Substitutions in a minibinder against a Mesorhizobium TetR-like protein

The target was a TetR-like C-terminal domain-containing protein from an unclassified Mesorhizobium, and the sequence used may represent a single domain. The site was a largely helical surface with adjoining loops, carrying a mixture of nonpolar, polar and charged side chains.

Target sequence: AGKPAIYRWWPSKAALLLEVYQRQKRVEVPDTGRLEEDLVGFLKNLFTHWRETSSGSVFRSLIAEAQSDETAAAALADYSLGRRSHTGQIIERAKARGEIPAGVDSAVVADLIASFAWRHLLTNRLDEDEAAIGKAVNYVMRGIAAPAP

The starting design was a helical minibinder of 92 residues: SLEKLIKQMFLKLFRELVDLVWEYAKKSDNDEIKEELLNEIKKSPEMYDDVMEKENTDEEKKYKKKELKEYMNEVIEYARELIKEVEEENAQ

Predicted complex (target, then binder):
């Protein structure tokens, strides 16, 4: 047999679910030039996407698989690192335009934003109002803003 | 609500489908069938999203729900047959 084999196999059920999730439409990330507005818009778009499409159900299933299988947990962790980098680009653009200090750890900020989102997904609170989203982002913004002189 | 019932139906069938495809993948070296099954799994969420488009009337959602259910059950049956075949092959 001289025919090349297809080598994309799933080391876990979570990897299979990830491939399904990643093939769905991407959540639009706003680029208004203001970090606080972009993060609020991102969370609103993400909650809407998870609520109105199968993506929330698929991702919840993925997280569930990760809780009982170490290989699945590793796959979720690897995926999360990639998403953390993607979300971190929003924060990196804010650093580049001088909006926030260069020393801010973009990955940690991305983790805080993702943690807020995952909690709402897992507790079925995707209809959270904009005021609550705004407060959460505002608290993060106050924590990463340049110190007053 | 109709949307909640459709979501519950999808979750139940999708979990079963993923379980079956994973079971087949553990027992088989047939890469072409594994790829086929992966493509079928990816289609189910796309069909669900079509059912749940906000422009659909309740009548359209009911019709599309029936099509989604029929499709997912067909793939589930196919996966079960594939598992049975590979189990019989592995036993002898």
């Amino acid at each position: 047999a001289g025919k090349p084999a297809i080598y994309r196999w799933w080391p876990s059920k979570a990897a299979l679910l990830l491939e399904v999730y990643q093939r769905q439409k991407r959540v639009e990330v706003p680029d208004t030039g203001r970090l606080e507005e972009d993060l609020v818009g991102f969370l609103k778009n993400l909650f809407t996407h998870w609520r109105e499409t199968s993506s929330g159900s698929v991702f919840r299933s993925l997280i569930a698989e990760a809780q009982s299988d170490e290989t699945a947990a590793a796959a979720l962790a690897d995926y999360s690192l990639g998403r953390r980098s993607h979300t971190g680009q929003i924060i990196e653009r804010a650093k580049a335009r001088g909006e926030i200090p260069a020393g801010v750890d973009s990955a940690v900020v991305a983790d805080l934003i993702a943690s807020f989102a995952w909690r709402h997904l897992l507790t079925n609170r995707l209809d959270e109002d904009e005021a609550a989203i705004g407060k959460a982002v505002n608290y993060v913004m106050r924590g990463i803003a340049a110190p007053a002189p | 609500s109709l949307e909640k019932l459709i979501k519950q139906m999808f979750l139940k069938l999708f979990r079963e489908l993923v379980d079956l495809v994973w079971e087949y993948a553990k027992k088989s070296d047939n890469d072409e069938i594994k790829e086929e099954l992966l493509n079928e799994i990816k289609k189910s969420p796309e069909m669900y999203d079509d059912v749940m488009e906000k422009e659909n009337t309740d009548e359209e959602k009911k019709y599309k729900k029936k099509e989604l259910k029929e499709y997912m059950n067909e793939v589930i049956e196919y996966a079960r047959e594939l598992i049975k075949e590979v189990e019989e092959e592995n036993a002898q």

All structures and binding changes here were predicted computationally, with nothing measured at the bench. A script chose the substitutions, and each mutant was built on and compared with the current lead, meaning the best design up to that point.

Applying p.Asp19Ser + p.Pro45Met to the starting design sent predicted binding sharply up. The start had no reliable placement on the target, whereas this mutant had a defined one. Binder Ser19, in helix 1, hydrogen-bonded to target Lys13, and binder Met45, in helix 2, lay against target Val20, Gln24, Ser54 and Val58. Replacing proline probably steadied the helix while supplying a flexible nonpolar side chain, although the two substitutions were not tested apart. Both were carried forward.

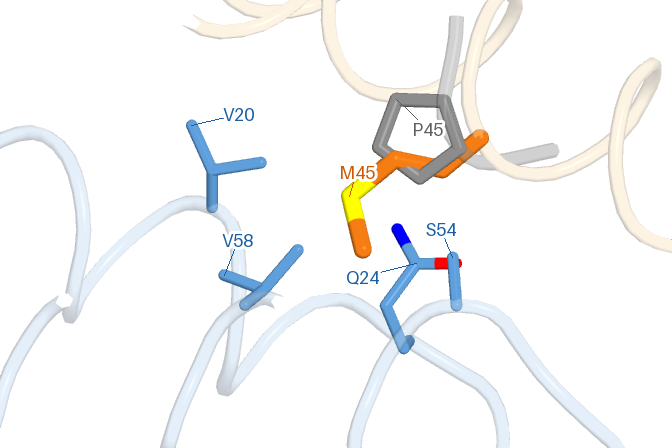
The p.Pro45Met substitution, with the old side chain gray, the new one orange, and target Val20, Gln24, Ser54 and Val58 blue. Dashes in these pictures mark polar contacts in a single prediction; the text goes by what most predictions agree on, which may be fewer bonds.

The p.Leu11Gln + p.Ile41Tyr mutant was predicted to underperform the current lead by a wide margin. Binder Leu11 had rested on target Ser57 and binder Ile41 on target Val20, but the mutant could no longer be placed with confidence. Tyrosine may have been too bulky beside that valine, though the glutamine could also have contributed.

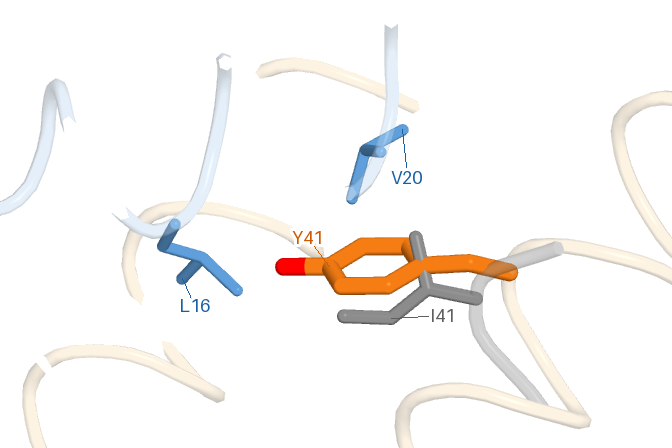
Binder p.Ile41Tyr with target Leu16 and Val20.

Modelling placed p.Phe10Leu + p.Asp31Asn below the current lead. Leucine preserved the phenylalanine's contact with target Ser54. Binder Asn31 stayed against target Ile6 and Tyr7 but lost the aspartate's packing and backbone hydrogen bond with target Arg8, and binder Met45 lost target Gln24. New packing elsewhere, including binder Val18 on target Leu16, apparently did not compensate.

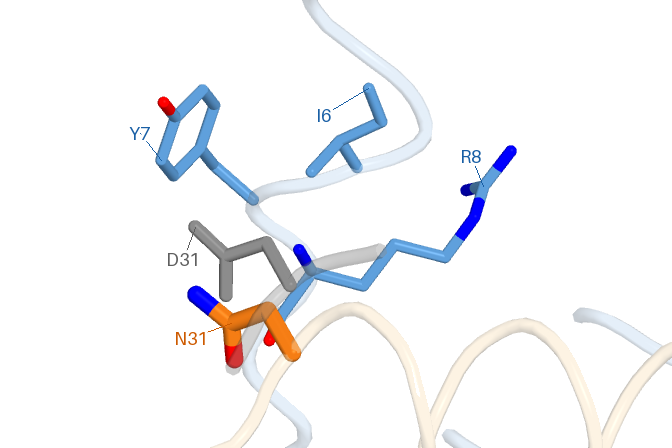
Binder p.Asp31Asn with target Ile6, Tyr7 and Arg8.

With p.Asp31Glu + p.Lys34Leu engineered in, the binder was expected to be a looser partner. Both original helix 2 residues had hydrogen-bonded to the backbone of target Arg8, and both replacements lay against target Trp9 instead. The binder shifted, and its Asn39 lost a hydrogen bond to target Arg23. Those backbone bonds may have helped set the orientation of this lead.

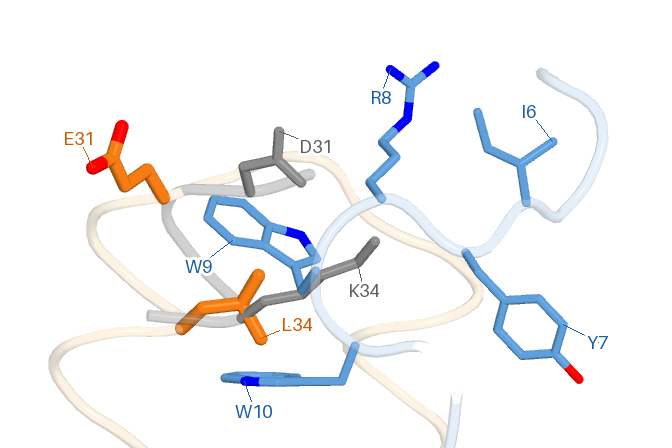
Binder p.Asp31Glu + p.Lys34Leu with target Ile6, Tyr7, Arg8, Trp9 and Trp10.

The p.Glu35Lys + p.Met45Ala mutant was computed to be strongly affinity-reducing. Binder Glu35 had formed salt bridges with target Arg8 and Arg23, which lysine exchanged for contact with target Trp9. Binder Ala45 only grazed target Gln24 and Ser54 and no longer reached Val20 or Val58. Uncovering those valines was a plausible cost, but this pair could not separate it from the charge reversal.

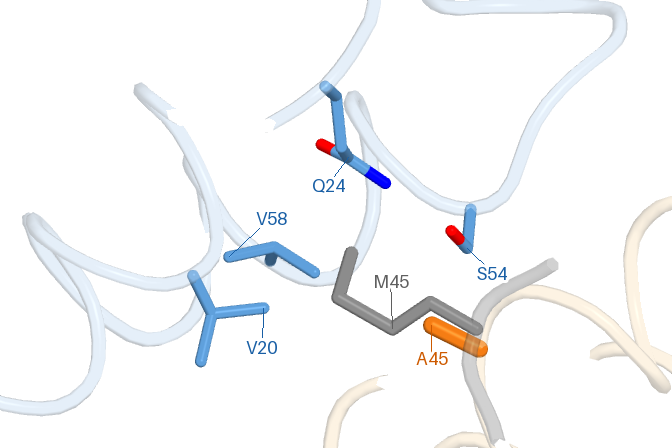
Binder p.Met45Ala with target Val20, Gln24, Ser54 and Val58.

When p.Asp31Met + p.Asp49Ser was applied, predicted binding fell steeply. Binder Met31 touched target Pro4 and Arg8 without the aspartate's backbone hydrogen bond. Binder Asp49 had packed against target Thr53 and bonded to the backbone of Ser54, whereas serine merely brushed that stretch. Helix 2 thus lost polar attachments at widely separated points, which probably loosened it.

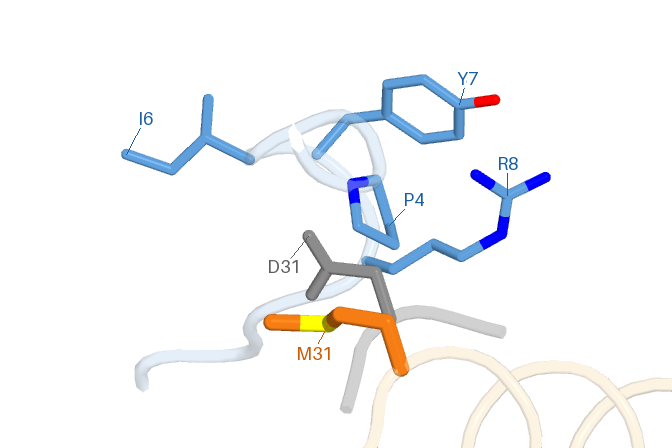
Binder p.Asp31Met with target Pro4, Ile6, Tyr7 and Arg8.

On assessment, p.Trp22Tyr + p.Lys42Leu was predicted to outperform the current lead. Binder Tyr22 kept the tryptophan's contacts with target Ser12 and Lys13 but gave up Trp10 and Leu16, the latter now met by binder Val18. Binder Lys42 had lain against target Arg23, and leucine held that contact while adding target Val20. Trading a positive charge beside arginine for nonpolar packing may explain the gain, though the tyrosine could share the credit. Binder Asn39 lost its hydrogen bond to target Arg23. Both substitutions were kept.

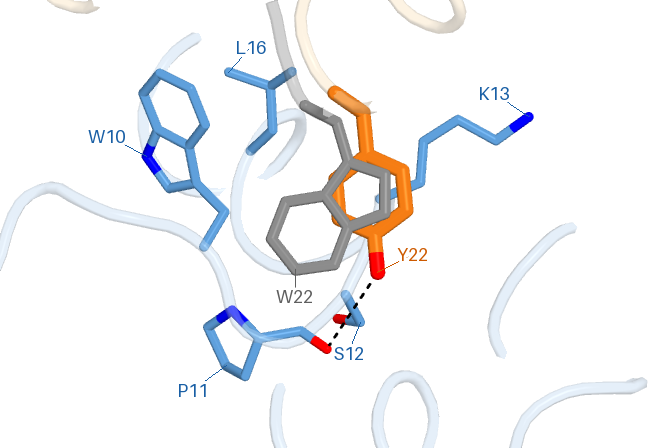
Binder p.Trp22Tyr with target Trp10, Pro11, Ser12, Lys13 and Leu16.

The calculations put p.Leu11Pro + p.Met45Phe below the current lead. Binder position 11 only skimmed target Ser57 with either residue. Binder Phe45 retained target Val20, Ser54 and Val58 but lost Gln24. A rigid ring may have fitted less well than methionine, or proline may have disturbed helix 1.

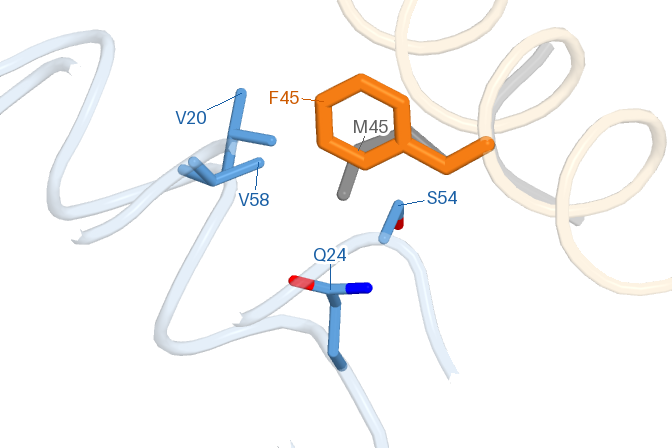
Binder p.Met45Phe with target Val20, Gln24, Ser54 and Val58.

Introducing p.Ala25Val + p.Tyr48Asp made the binder a much looser predicted partner. Binder Ala25 had sat against target Trp10 and binder Tyr48 against target Ser54, and the mutant had no dependable binding mode. Branched valine could have crowded the tryptophan, while aspartate replaced a broad aromatic surface with a short charged group. Either might have been responsible.

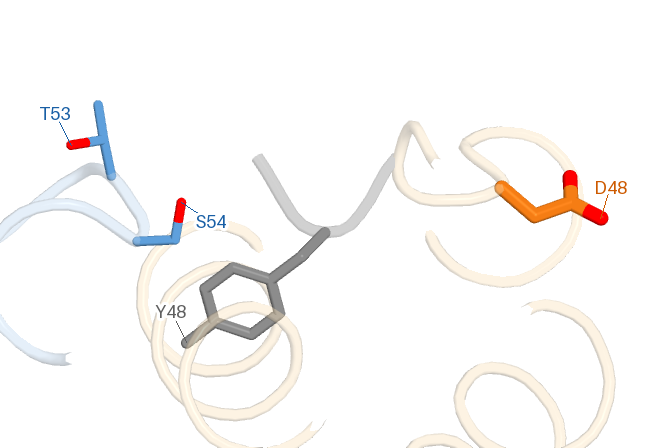
Binder p.Tyr48Asp, laid onto the earlier design's pose, with target Thr53 and Ser54.

In the modelled complex, p.Glu35Lys + p.Glu70Lys was roughly affinity-neutral. Binder position 35 again traded its salt bridge with target Arg8 for contact with Trp9, and binder position 70, in helix 3, had no persistent contact either way. Binder Tyr22 gained target Trp10, and binder Tyr48 gained target Thr53. The salt bridge seemed dispensable here, which suggested that removing Met45 had been the larger problem in the earlier pairing. The lead was unchanged.

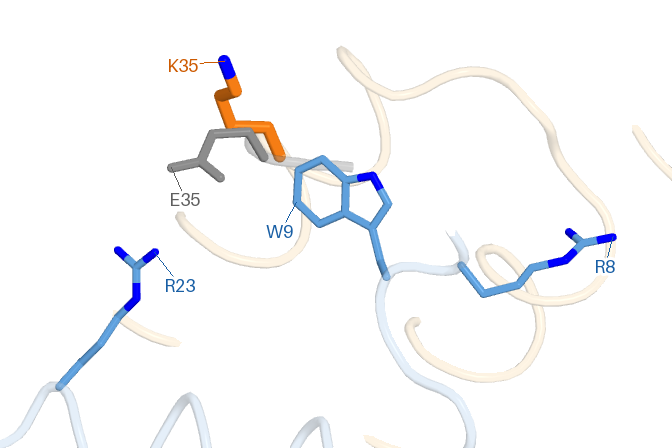
Binder p.Glu35Lys with target Arg8, Trp9 and Arg23.

With p.Leu38Gly + p.Met45Lys applied, computed binding dropped sharply. Binder Leu38 had nestled against target Trp10, Glu19 and Arg23, whereas glycine made only glancing contact with Ile6 and Trp10. Binder Lys45 still reached target Val20 and Val58 and hydrogen-bonded to Ser54. Placing a charge against valines was probably costly, as was exchanging leucine for a residue with no side chain and little preference for helices.

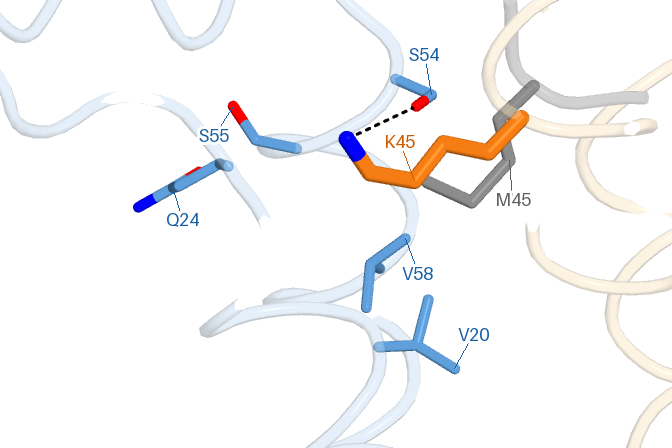
Binder p.Met45Lys with target Val20, Gln24, Ser54, Ser55 and Val58.

The p.Leu11Phe + p.Asp31Pro mutant was predicted to perform much like the current lead and was not kept. Binder Phe11 settled against target Ser54 and Ser57, but binder Phe10 lost target Ser54 and binder Met45 lost target Val58, so gains and losses may have cancelled. Binder Asp31 had no stable target contact in this lead, nor did proline, which may explain why the position now tolerated a change.

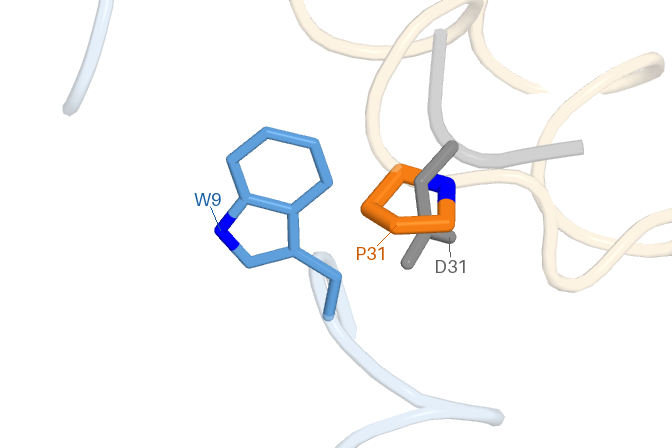
Binder p.Asp31Pro with target Trp9.

Prediction ranked p.Ser19Ala + p.Tyr22Asp far below the current lead. Without a hydroxyl, binder Ala19 lost the hydrogen bond to target Lys13. Binder Asp22 still touched that lysine and bonded to its backbone, but let go of target Ser12. A nearby acid apparently could not replace what the serine and tyrosine had provided together.

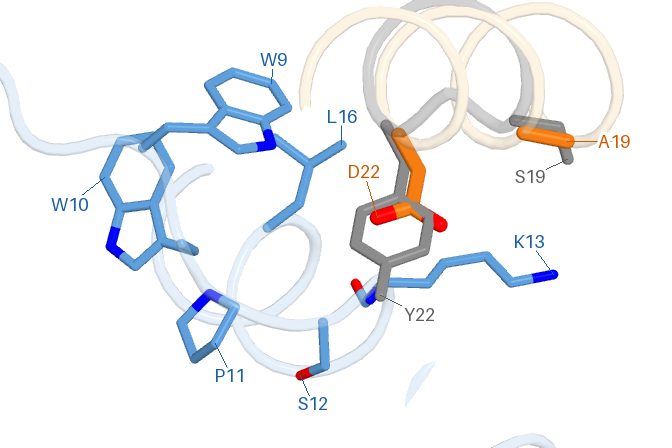
Binder p.Ser19Ala + p.Tyr22Asp with target Trp9 through Lys13 and Leu16.

Carrying p.Tyr22Val + p.Glu35Asp, the binder was expected to be an essentially unchanged partner, and the lead stood. Binder Val22 contacted target Ser12 and Lys13 as tyrosine had, and added Leu16, while binder Asp35 preserved the salt bridge to target Arg8. Binder Met45 lost target Val58. An aromatic ring therefore seemed unnecessary at position 22.

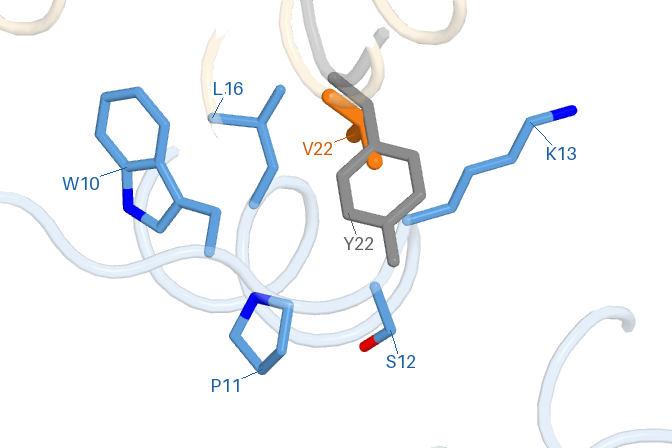
Binder p.Tyr22Val with target Trp10, Pro11, Ser12, Lys13 and Leu16.

The p.Leu38Asp + p.Asp49Thr pair greatly reduced predicted affinity. No convincing complex remained to inspect. In the lead, binder Leu38 had covered target Trp10, Glu19 and Arg23, and binder Asp49 had hydrogen-bonded to both backbone and side chain of target Ser54. An acid near target Glu19 and the loss of those bonds were both plausible causes. Each position had now figured in another large loss, though neither was changed alone.

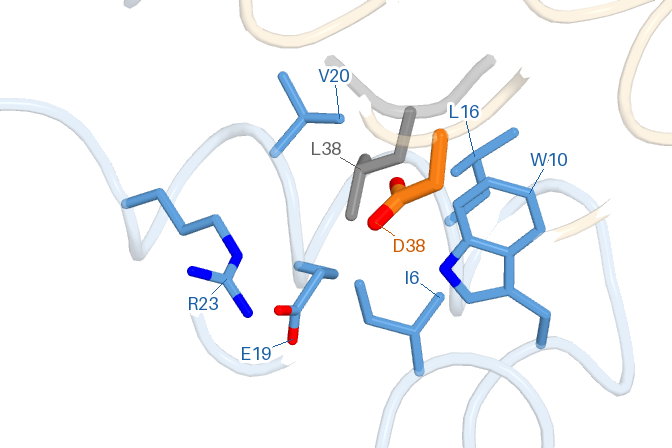
Binder p.Leu38Asp with target Ile6, Trp10, Leu16, Glu19, Val20 and Arg23.

Applying p.Lys7Tyr + p.Glu35Ala lowered predicted binding. Binder Lys7 had sat close to the like charge of target Arg60, whereas tyrosine packed against Ser57 and Arg60 and hydrogen-bonded to the arginine. Binder Ala35 touched target Tyr7 and lost the salt bridge to Arg8. Since the tyrosine looked favorable and that bridge had been lost before without a net penalty, the contacts did not readily explain the decline.

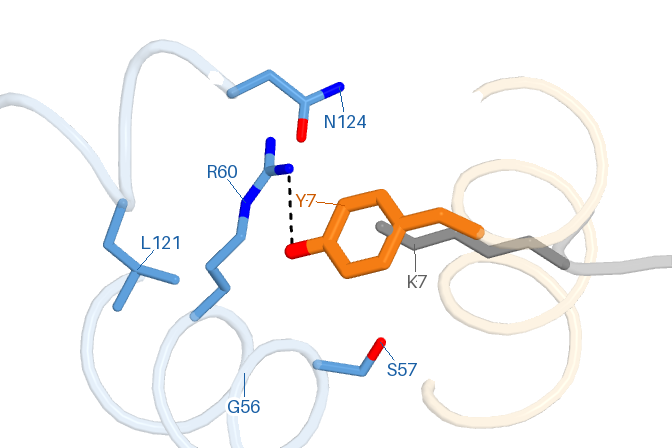
Binder p.Lys7Tyr with target Gly56, Ser57, Arg60, Leu121 and Asn124.

When modelled, p.Tyr22Leu + p.Lys34Ser greatly underperformed the current lead. Binder Leu22 retained target Ser12 and Lys13, and binder position 34 made only faint contact around target Trp10 before and after. Binder Ser19, however, lost its hydrogen bond to target Lys13. That bond may have mattered, but the visible changes were modest for so large a fall.

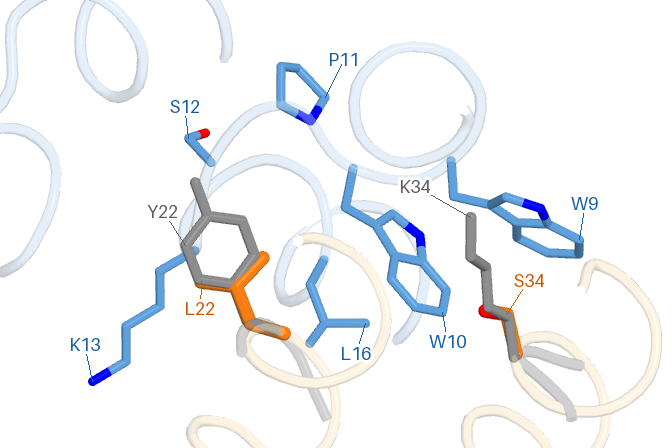
Binder p.Tyr22Leu + p.Lys34Ser with target Trp9 through Lys13 and Leu16.

The predictions placed p.Leu5Glu + p.Leu11Glu above the current lead. Binder Leu11 had hardly reached target Ser57, whereas glutamate packed against it, hydrogen-bonded to it and formed a salt bridge with target Arg60. Binder Lys7, Phe10 and Tyr48 also gained contacts with target Asn124, Ser57 and Thr53, respectively. Binder position 5 made no lasting contact with either residue, so Glu11 was the likelier contributor, although it was not tested alone. Both substitutions were kept.

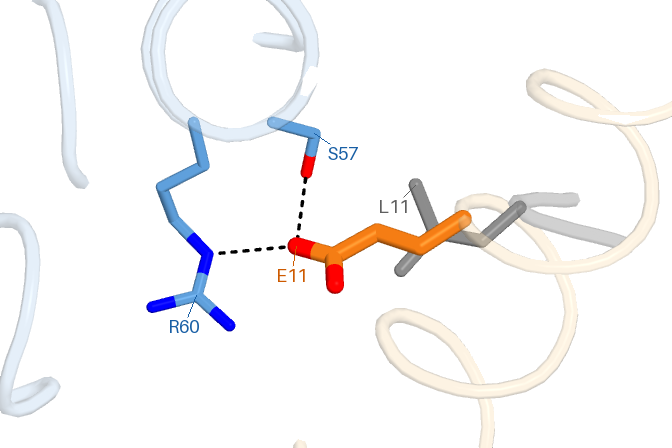
Binder p.Leu11Glu with target Ser57 and Arg60.

That mutant was the best design overall, with a confidently modelled interface and predicted binding far better than the start. It carried p.Leu5Glu + p.Leu11Glu + p.Asp19Ser + p.Trp22Tyr + p.Lys42Leu + p.Pro45Met.

Final sequence: SLEKEIKQMFEKLFRELVSLVYEYAKKSDNDEIKEELLNEILKSMEMYDDVMEKENTDEEKKYKKKELKEYMNEVIEYARELIKEVEEENAQ

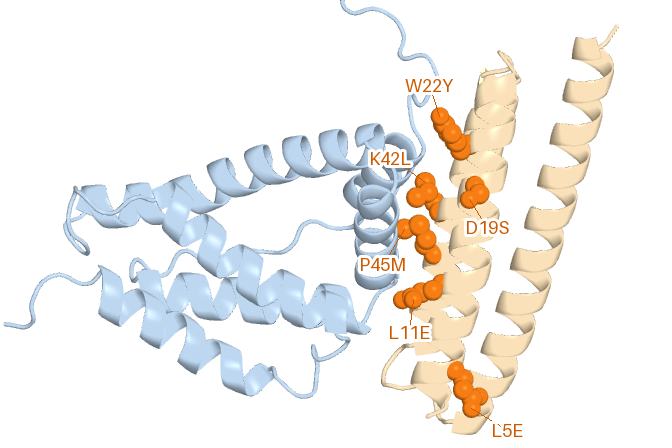
The whole final complex, with the target pale blue, the binder pale orange and side chains that differ from the start as orange spheres.

Taken together, the predictions favored a binder that laid two helices over the target's nonpolar patch of Leu16, Leu17, Val20 and Val58. Binder Phe14, Val18, Val21, Ile41, Leu42 and Met45 covered it, and binder Val21, Ala25 and Leu38 met target Trp10. Flexible, uncharged methionine appeared to suit position 45, as did leucine at 38 and 42, while position 22 accepted tyrosine or valine.

Around that core, the predictions favored well-placed polar groups: serine at binder position 19 for target Lys13, aspartate at 49 for the backbone of target Ser54, and glutamate at 11 for target Ser57 and Arg60. Binder Asp31, Lys34 and Glu35 gathered around target Arg8, although positions 31 and 35 tolerated change in some settings. Because substitutions came in pairs, the things to avoid remained inferences: shrinking or charging positions 38 and 45, adding bulk at 25 or 41, putting an acid at 48, and disturbing the hydrogen bonds from 19 and 49.